# Reading an antibody interface with a DUF930 protein

The target is a DUF930 domain-containing protein from Hyphomicrobiales.

Target sequence: MVRTAVASIIAALILFSGPASASDKLQKHLEDILKRMDPATRLEQVCDAEAMKRINRDNRELRIDRSVVSAITEPRVKGDTLSGSGAAFRSRGKWYQYSFTCKATPDRLRVISFEYKVGHEIPEAQWSQHGLYQ

Starting antibody Fv, with the heavy chain (HC) and light chain (LC) each numbered sequentially: VH: EVQLVESGGGLVQPGRSLTLSCGASGFTFSDYAMHWVRQAPGKGLEWVSGILRGGGRTGYADSVKGRFIISRDNAKNSLYLHMRSLTAEDTALYYCAKSLHAGDYNFHALGYWGQGTLVTVSS VL: QSVLTQPPSVSAAPGQKVAISCSGSTSIIEQYYVSWYQQFPGTAPKLLLYDNNKRPSGIPDRFSGSKSGTSATLGITGLQTGDEAVYFCSTRQSLRITLLFGGGTKLTVL

In silico complex, binder last:
Amino acid sequence: MVRTAVASIIAALILFSGPASASDKLQKHLEDILKRMDPATRLEQVCDAEAMKRINRDNRELRIDRSVVSAITEPRVKGDTLSGSGAAFRSRGKWYQYSFTCKATPDRLRVISFEYKVGHEIPEAQWSQHGLYQ
Amino acid sequence: EVQLVESGGGLVQPGRSLTLSCGASGFTFSDYAMHWVRQAPGKGLEWVSGILRGGGRTGYADSVKGRFIISRDNAKNSLYLHMRSLTAEDTALYYCAKSLHAGDYNFHALGYWGQGTLVTVSS
Amino acid sequence: QSVLTQPPSVSAAPGQKVAISCSGSTSIIEQYYVSWYQQFPGTAPKLLLYDNNKRPSGIPDRFSGSKSGTSATLGITGLQTGDEAVYFCSTRQSLRITLLFGGGTKLTVL
Repeated sequence: MVRTAVASIIAALILFSGPASASDKLQKHLEDILKRMDPATRLEQVCDAEAMKRINRDNRELRIDRSVVSAITEPRVKGDTLSGSGAAFRSRGKWYQYSFTCKATPDRLRVISFEYKVGHEIPEAQWSQHGLYQ
Repeated sequence: EVQLVESGGGLVQPGRSLTLSCGASGFTFSDYAMHWVRQAPGKGLEWVSGILRGGGRTGYADSVKGRFIISRDNAKNSLYLHMRSLTAEDTALYYCAKSLHAGDYNFHALGYWGQGTLVTVSS
Repeated sequence: QSVLTQPPSVSAAPGQKVAISCSGSTSIIEQYYVSWYQQFPGTAPKLLLYDNNKRPSGIPDRFSGSKSGTSATLGITGLQTGDEAVYFCSTRQSLRITLLFGGGTKLTVL
């Protein structure tokens, strides 16, 4: 729920932008939630949210509803940058591999830059070994 | 209040399988990550496996990966550990543990523990 | 247990204080929250501290936690004979679903 709720709230901010003052209050609430997480989890969460935002924007047909940057392999942390080639997103009930580089602010509440490359569909037989779910 | 009751332990021969159960009450089971932790006689704690709320996200210690399967049935408030290819190194008291906080990202603190069920793997 | 290292034992007299260390790599200790557990003989472990230094309800403030560099520390002041137990630290090991326990420290109150 927390991952899904945080990602859903961030996605709602992007898709349903109200007046600047209302958007600012929701952004602050999301930042307060992130601040309660350990630094590694915070970086993971803000990068997962940015991945969904960017990949959905560029590929509207995919309708991505989940992202796990650590699904297949553990991504590397260097400074406030998270990168890896073992990430996965869920699109219309199927999981796809992607690679990414995500640079966050020092407090890890916002993403400065995000680059990605969509890869192959992950066969359903492999989902359980990667902790992916139906 | 919060209660976790493990069952299914016993004496088994090496190479056999065993399924452990943990019945939960006193909280909304489906809101929490759940874990199995074991303790060999006279030894320390070893995390075995964990499962997030929906049951789709799981993790395993290297020592059990490929042999053990964790699962949950949220309708029955039950956690399971299916253990295959047991060896003497699997002999331990197996605890069911509940995360302190609800949600999938705060699973790291084990706020509540059962009393354990003993598994003895011996010829 | 090569990742989280605790001293096997520590001791002190009633009324005194002790520090129990939990050493790990920078990538674990700096990045993940540390939890501490107390275990008396024949009982299940009990959560003592979470999120480095937070106490669950019912844990007195003479139990405290801190982190510095590659080490986390459980501090206990005003030692009582009832504090004699084994103490374990724990952290996540990665962004995947993994937990790790230290080897445990037996506290003797003399």

All structures and binding outcomes described here are computed rather than measured.

## The light-chain loops and their heavy-chain partners

The first mutant pairs HC Gly54→Leu with LC Tyr33→Trp, and its predicted interaction with the target benefits. In CDR-L1, LC Tyr33 lies against target Met37 and Asp38 and hydrogen-bonds to the backbone of Arg36 and Met37. Tryptophan gives up those bonds but covers all three residues, suggesting that a broad ring suits this surface.

HC position 54, in CDR-H2, makes no lasting contact before or after, while nearby HC Arg57 gains packing against target Val68. Neither mutation is tested alone, so neither can claim the credit. Both are carried forward.

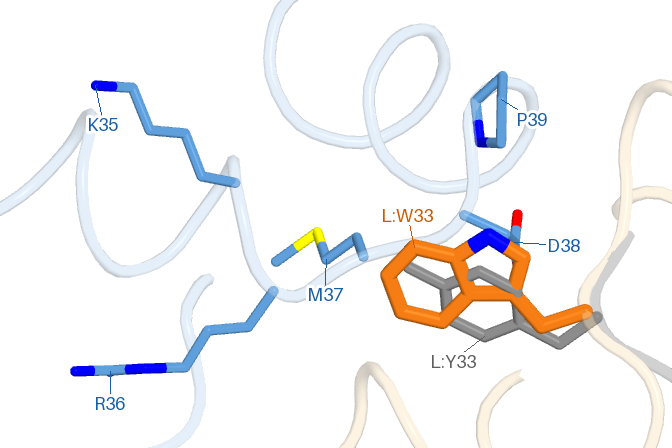
LC Tyr33→Trp, with the old side chain in gray, the new one in orange and target residues Lys35 to Pro39 in blue. The close-ups each come from a single predicted structure, whose polar contacts are dashed; the text follows the consensus of the predictions, so the two can differ.

Engineered into the best design so far, HC Asn106→Gly and LC Leu95→His loosen predicted binding. In CDR-H3, glycine loses the asparagine's hydrogen bond to the backbone of target Arg36. In CDR-L3, histidine retains the leucine's backbone bonds to target Ser70 and Glu74 and its packing against Ala40, Pro75 and Leu82, but trades Glu44 for packing against Glu74 and Val77. The cost could lie in the lost bond or in placing a polar ring on a largely nonpolar patch. The pair is dropped.

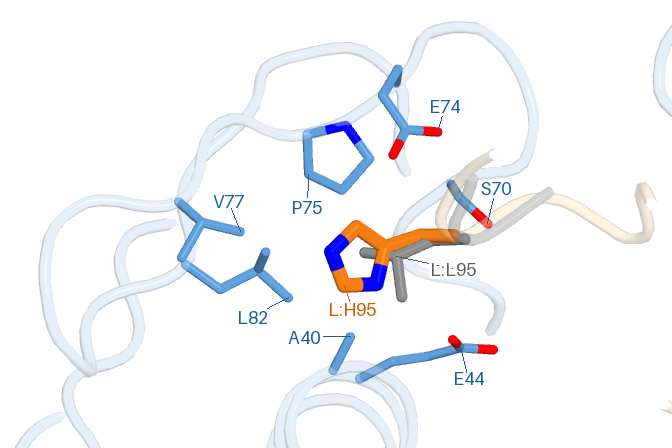
LC Leu95→His among target Ala40, Glu44, Glu74, Pro75, Val77 and Leu82.

LC Tyr32→Asn appears highly detrimental to predicted binding. This CDR-L1 tyrosine rests on target Ala40, in a helix, and with asparagine the complex can no longer be modelled reliably. A short, polar amide is probably a poor substitute for a ring covering an alanine's methyl group. The tyrosine stays.

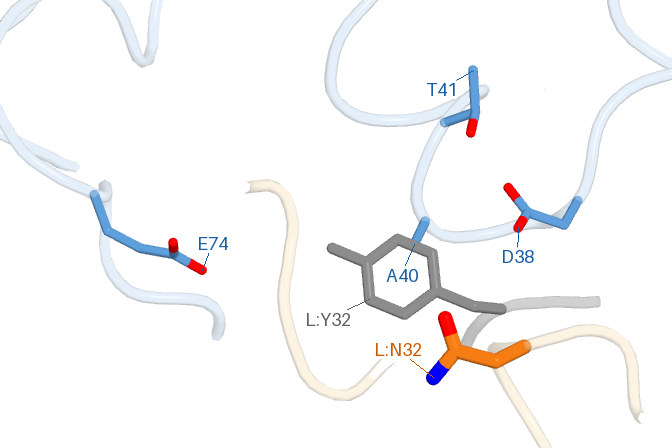
LC Tyr32→Asn beside target Asp38, Ala40, Thr41 and Glu74.

## CDR-H2 and CDR-L3

With HC Gly56→Val, Arg57→Leu and Thr58→Ile together, the predicted interaction suffers badly. Beforehand, HC Gly56 only grazes target Tyr133, HC Arg57 lies across Val68, Gly131 and Tyr133, and HC Thr58 shares a backbone hydrogen bond with Gly131. The mutant yields no trustworthy arrangement to compare. A run of branched, hydrophobic side chains may reshape CDR-H2 or sacrifice the arginine's reach, but these effects cannot be separated. None is kept.

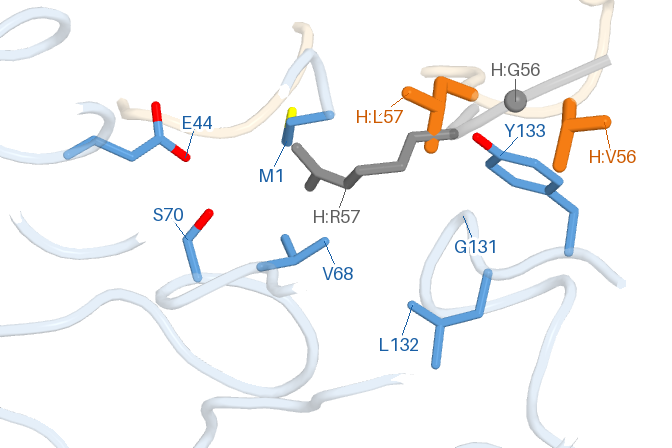
HC Arg57→Leu and Gly56→Val near target Val68, Ser70, Gly131 and Tyr133.

Introducing LC Thr98→Pro tightens predicted binding. Neither residue at this CDR-L3 position keeps a contact with the target, so look at the neighbors. LC Arg96 gains packing against target Thr73 and Glu74. LC Leu95 also gains packing against Glu74, while losing Ala40 and a backbone bond to Ser70. Proline restricts the backbone and may hold the loop in a shape suited to target residues 73 and 74. It joins the best design so far.

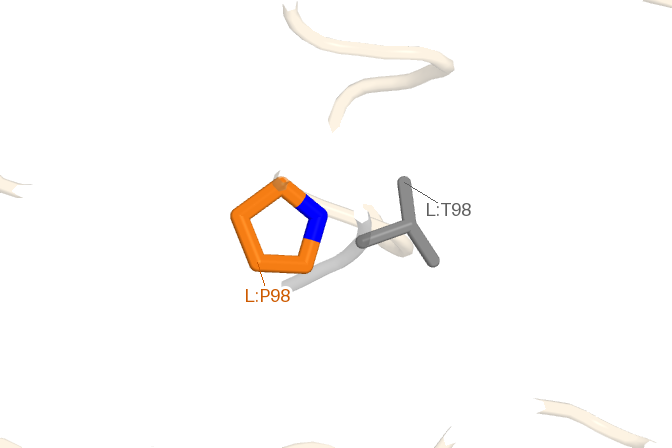
LC Thr98→Pro, with no target residue near enough to be drawn.

HC Arg57→Tyr appears detrimental to modelled binding. The arginine contacts target Val68 and Tyr133, whereas tyrosine retains only Val68. The antibody shifts, and HC Thr58 gains a hydrogen bond to the backbone of target Gly131, evidently without making up the difference. A long, flexible side chain seems to span this site better than a rigid ring, and the arginine is retained.

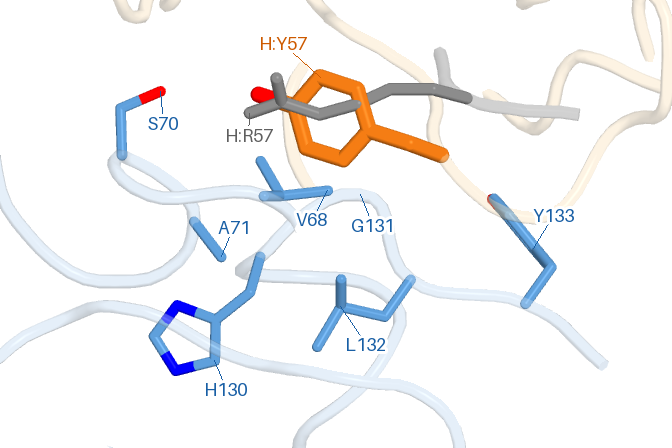
HC Arg57→Tyr with target Val68, Ser70, Gly131 and Tyr133.

The predicted interaction between the target and the LC Arg96→Pro mutant suffers severely. This CDR-L3 arginine hydrogen-bonds to the backbone of target Ser70, Ala71 and Ile72, lies against Ser70, Thr73 and Glu74, and bonds to Glu74 through its own backbone. Proline has no hydrogen-bond donor and may also distort the loop. No dependable complex emerges, and the mutation is discarded.

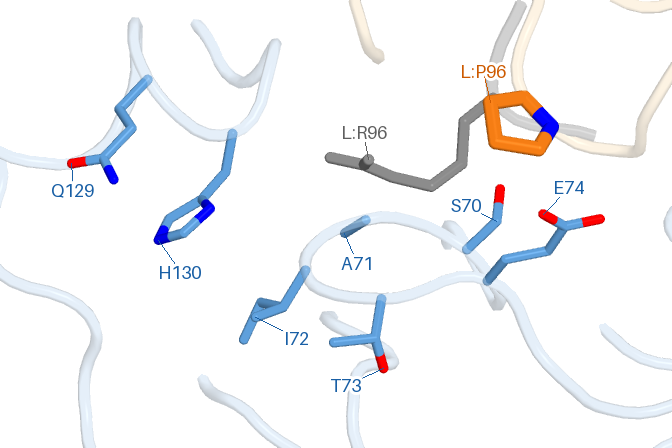
LC Arg96→Pro beside the target loop from Ser70 to Glu74.

Placed in the best design so far, LC Arg96→Trp greatly loosens predicted binding. Again the antibody cannot be positioned with confidence, so bulk does not replace the arginine. Together, the two substitutions suggest that this target loop needs a guanidinium group, which can donate hydrogen bonds to several backbone carbonyls at once. LC Arg96 stays.

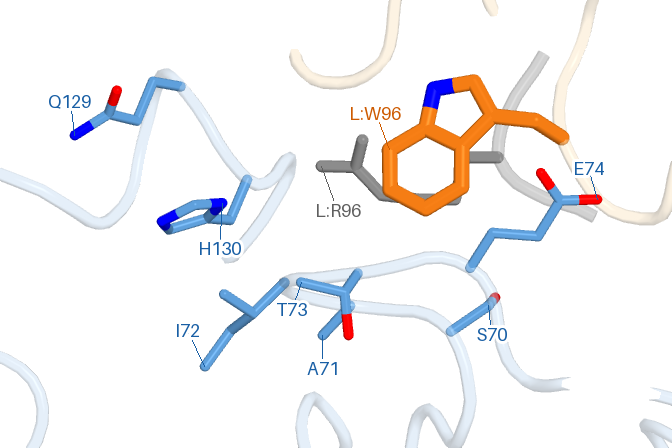
LC Arg96→Trp with target Ser70 to Glu74, Gln129 and His130.

## Across the light-chain surface

LC Trp33→Arg is predicted to be strongly detrimental to binding. Tryptophan now covers the target from Arg36 through Pro39. Arginine bonds to the backbone of Arg36 but packs only against Asp38, and it brings a positive charge close to target Arg42.

The antibody moves, adding a bond from HC Thr58 to the backbone of target Gly131 and contact between LC Leu95 and target Ala40. Lost aromatic coverage and charge repulsion plausibly outweigh these gains. The tryptophan remains.

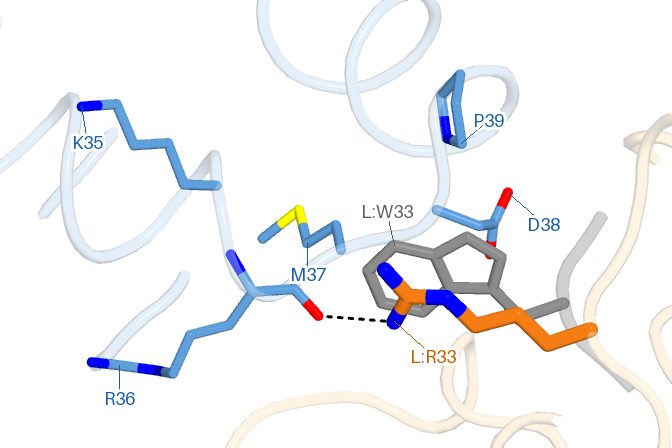
LC Trp33→Arg alongside target Lys35 to Pro39.

When LC Trp33→Tyr, Leu95→Arg and Arg96→Trp are combined, the computed interaction suffers heavily. There is no reliable model of the new contacts. The mutations replace the ring over target Arg36 to Pro39, the leucine against Glu44, Glu74 and Pro75, and the arginine bonded to Ser70 through Ile72. Since LC Arg96→Trp is very damaging alone, this mutant says little about its other mutations. All are dropped.

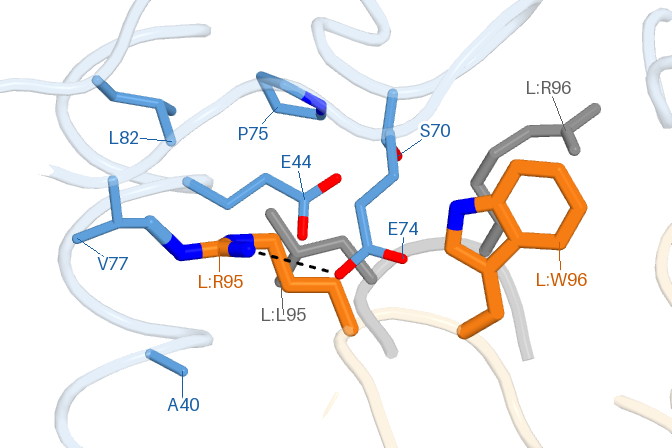
LC Leu95→Arg and Arg96→Trp near target Glu44, Ser70, Glu74 and Pro75.

Adding LC Asp51→Tyr and Leu95→Ile to the best design so far sharply loosens predicted binding. LC Asp51, in CDR-L2, only brushes target Arg36, while LC Leu95 sits against Glu44, Glu74 and Pro75. Tyrosine might crowd the interface edge, or isoleucine, which branches closer to the backbone, might fit the leucine's site poorly. Without a credible model of the complex, both remain guesses. Neither mutation is kept.

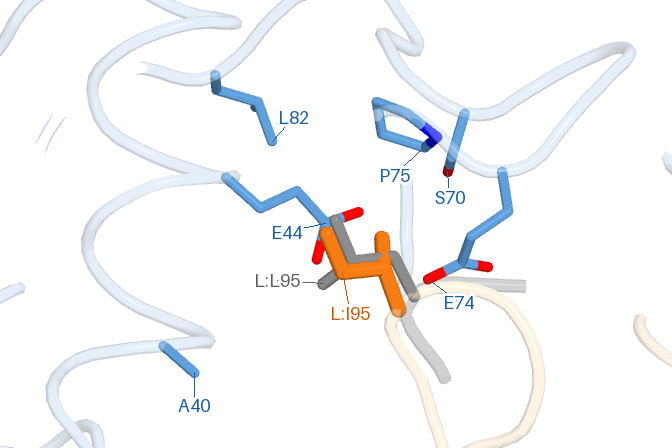
LC Leu95→Ile among target Ala40, Glu44, Glu74, Pro75 and Leu82.

## The rim and the supporting loop positions

HC Gly56→Phe appears largely inconsequential for predicted binding. Where glycine hardly reaches target Tyr133, phenylalanine forms a backbone-to-backbone bond with it and packs against Thr4 and Arg66. The contacts do not explain why this brings no clear advantage, a reminder that a larger interface need not be a better one. Glycine stays.

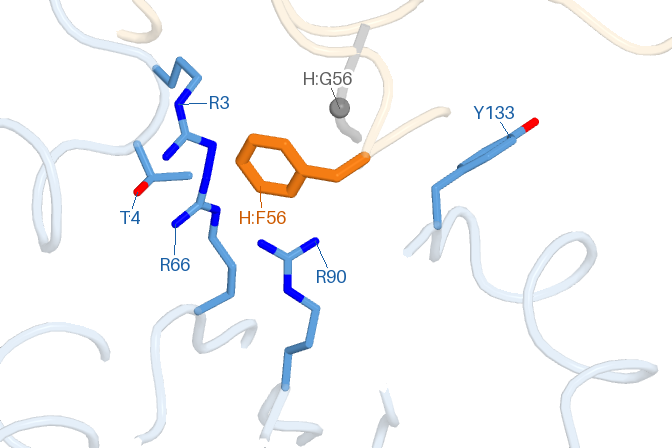
HC Gly56→Phe near target Arg3, Thr4, Arg66 and Tyr133.

For the mutant carrying HC His108→Asn, HC Gly111→Ala and LC Gln31→Glu, the predicted interaction benefits. In CDR-L1, glutamate preserves the backbone bond with target Ala40 and turns a hydrogen bond to target Arg108 into a salt bridge, adding complementary charge with little change in shape.

In CDR-H3, HC position 108 loses its faint contact with target Asp38 and Thr41, and HC position 111 has no stable contact either way. LC Leu95 also regains target Ala40. The salt bridge is an appealing explanation, but no mutant isolates it. All three mutations are carried forward.

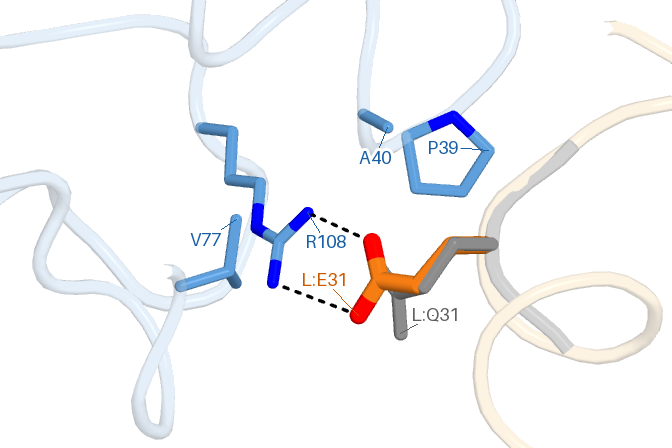
LC Gln31→Glu with target Pro39, Ala40, Val77 and Arg108.

Engineered into the best design so far, HC Gly56→Glu loosens predicted binding. Glycine only skims target Tyr133, and glutamate adds just glancing contact with Arg66 and Gly131, without a salt bridge. Next door, HC Arg57 loses its hydrogen bonds to target Ser70 and its packing against Tyr133, although HC Thr58 picks up Tyr133. Because phenylalanine is tolerated here, size is an unlikely cause; the negative charge may instead draw HC Arg57 away from its partners. The mutation is discarded.

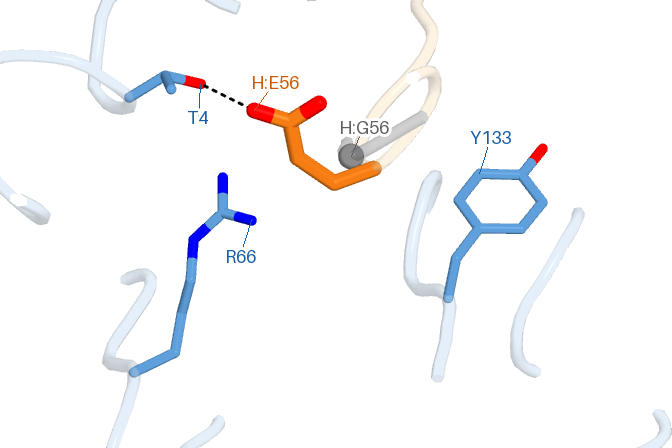
HC Gly56→Glu beside target Thr4, Arg66 and Tyr133.

LC Leu99→Arg appears beneficial to predicted binding. Neither side chain at this CDR-L3 position consistently touches the target, but the antibody settles differently, and the contacts change in CDR-H3. HC Tyr105 exchanges target Met37 for Gln45, HC Phe107 meets Thr41, and HC Asn108 bonds to the backbone of Arg36. The effect is presumably indirect, perhaps through how the two loops sit together. The mutation is kept.

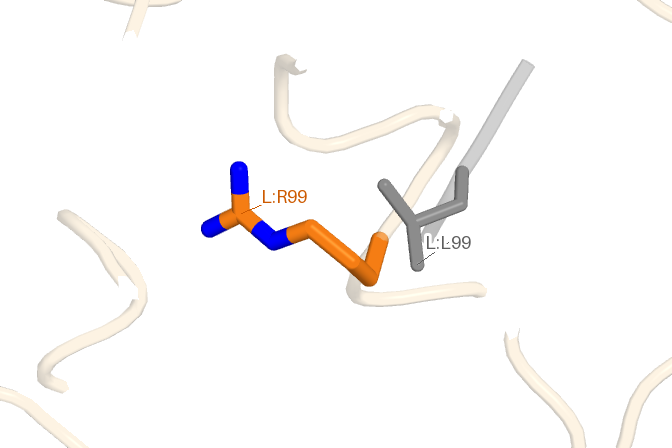
LC Leu99→Arg, with no target residue close enough to appear.

## The assembled interface

The best design overall carries HC Gly54→Leu, His108→Asn and Gly111→Ala, with LC Gln31→Glu, Tyr33→Trp, Thr98→Pro and Leu99→Arg. It is predicted to bind far better than the starting antibody. Its interface is modelled with confidence and includes a backbone bond from HC Leu54 to target Arg3.

Final sequence: VH: EVQLVESGGGLVQPGRSLTLSCGASGFTFSDYAMHWVRQAPGKGLEWVSGILRLGGRTGYADSVKGRFIISRDNAKNSLYLHMRSLTAEDTALYYCAKSLHAGDYNFNALAYWGQGTLVTVSS VL: QSVLTQPPSVSAAPGQKVAISCSGSTSIIEEYWVSWYQQFPGTAPKLLLYDNNKRPSGIPDRFSGSKSGTSATLGITGLQTGDEAVYFCSTRQSLRIPRLFGGGTKLTVL

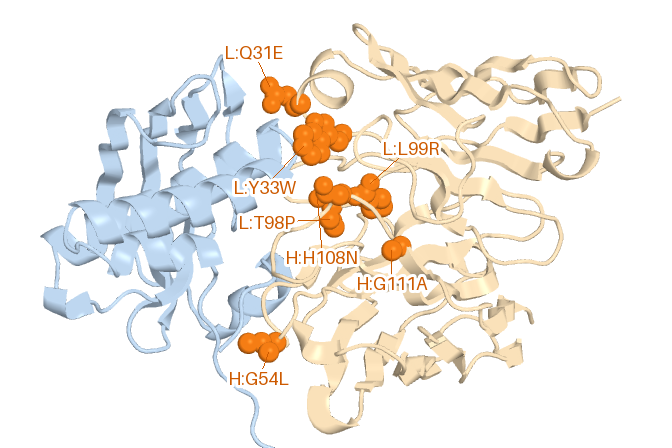
The whole final complex, with the target in pale blue, the antibody in pale orange and the side chains that differ from the start as orange spheres.

## What this target wants from a binder

The predictions favor an interface anchored by the light chain. Along target Arg36 to Ala40, they favor aromatic rings, LC Tyr32 and Trp33, with the acidic LC Glu31 facing target Arg108, though the tryptophan and glutamate each arrive with other mutations. Along target Ser70 to Pro75, they favor LC Arg96 donating hydrogen bonds to the backbone and LC Leu95 providing nonpolar packing. LC Arg92, never varied, bonds to target Thr41 and pairs with Glu44.

On the heavy chain, they favor the long HC Arg57 across target Val68 and Tyr133, with the aromatic HC Tyr105 and Phe107 against the helix at Gln45 and Thr41. Residues outside the contact surface matter too: LC Pro98 and Arg99 each improve predicted binding, apparently by positioning others.

The predictions disfavor removing the rings at LC positions 32 and 33, placing positive charge near target Arg42, replacing LC Arg96 or HC Arg57, and putting an acid at HC position 56. Replacing LC Leu95 also looks risky, although that evidence comes only from combined mutations.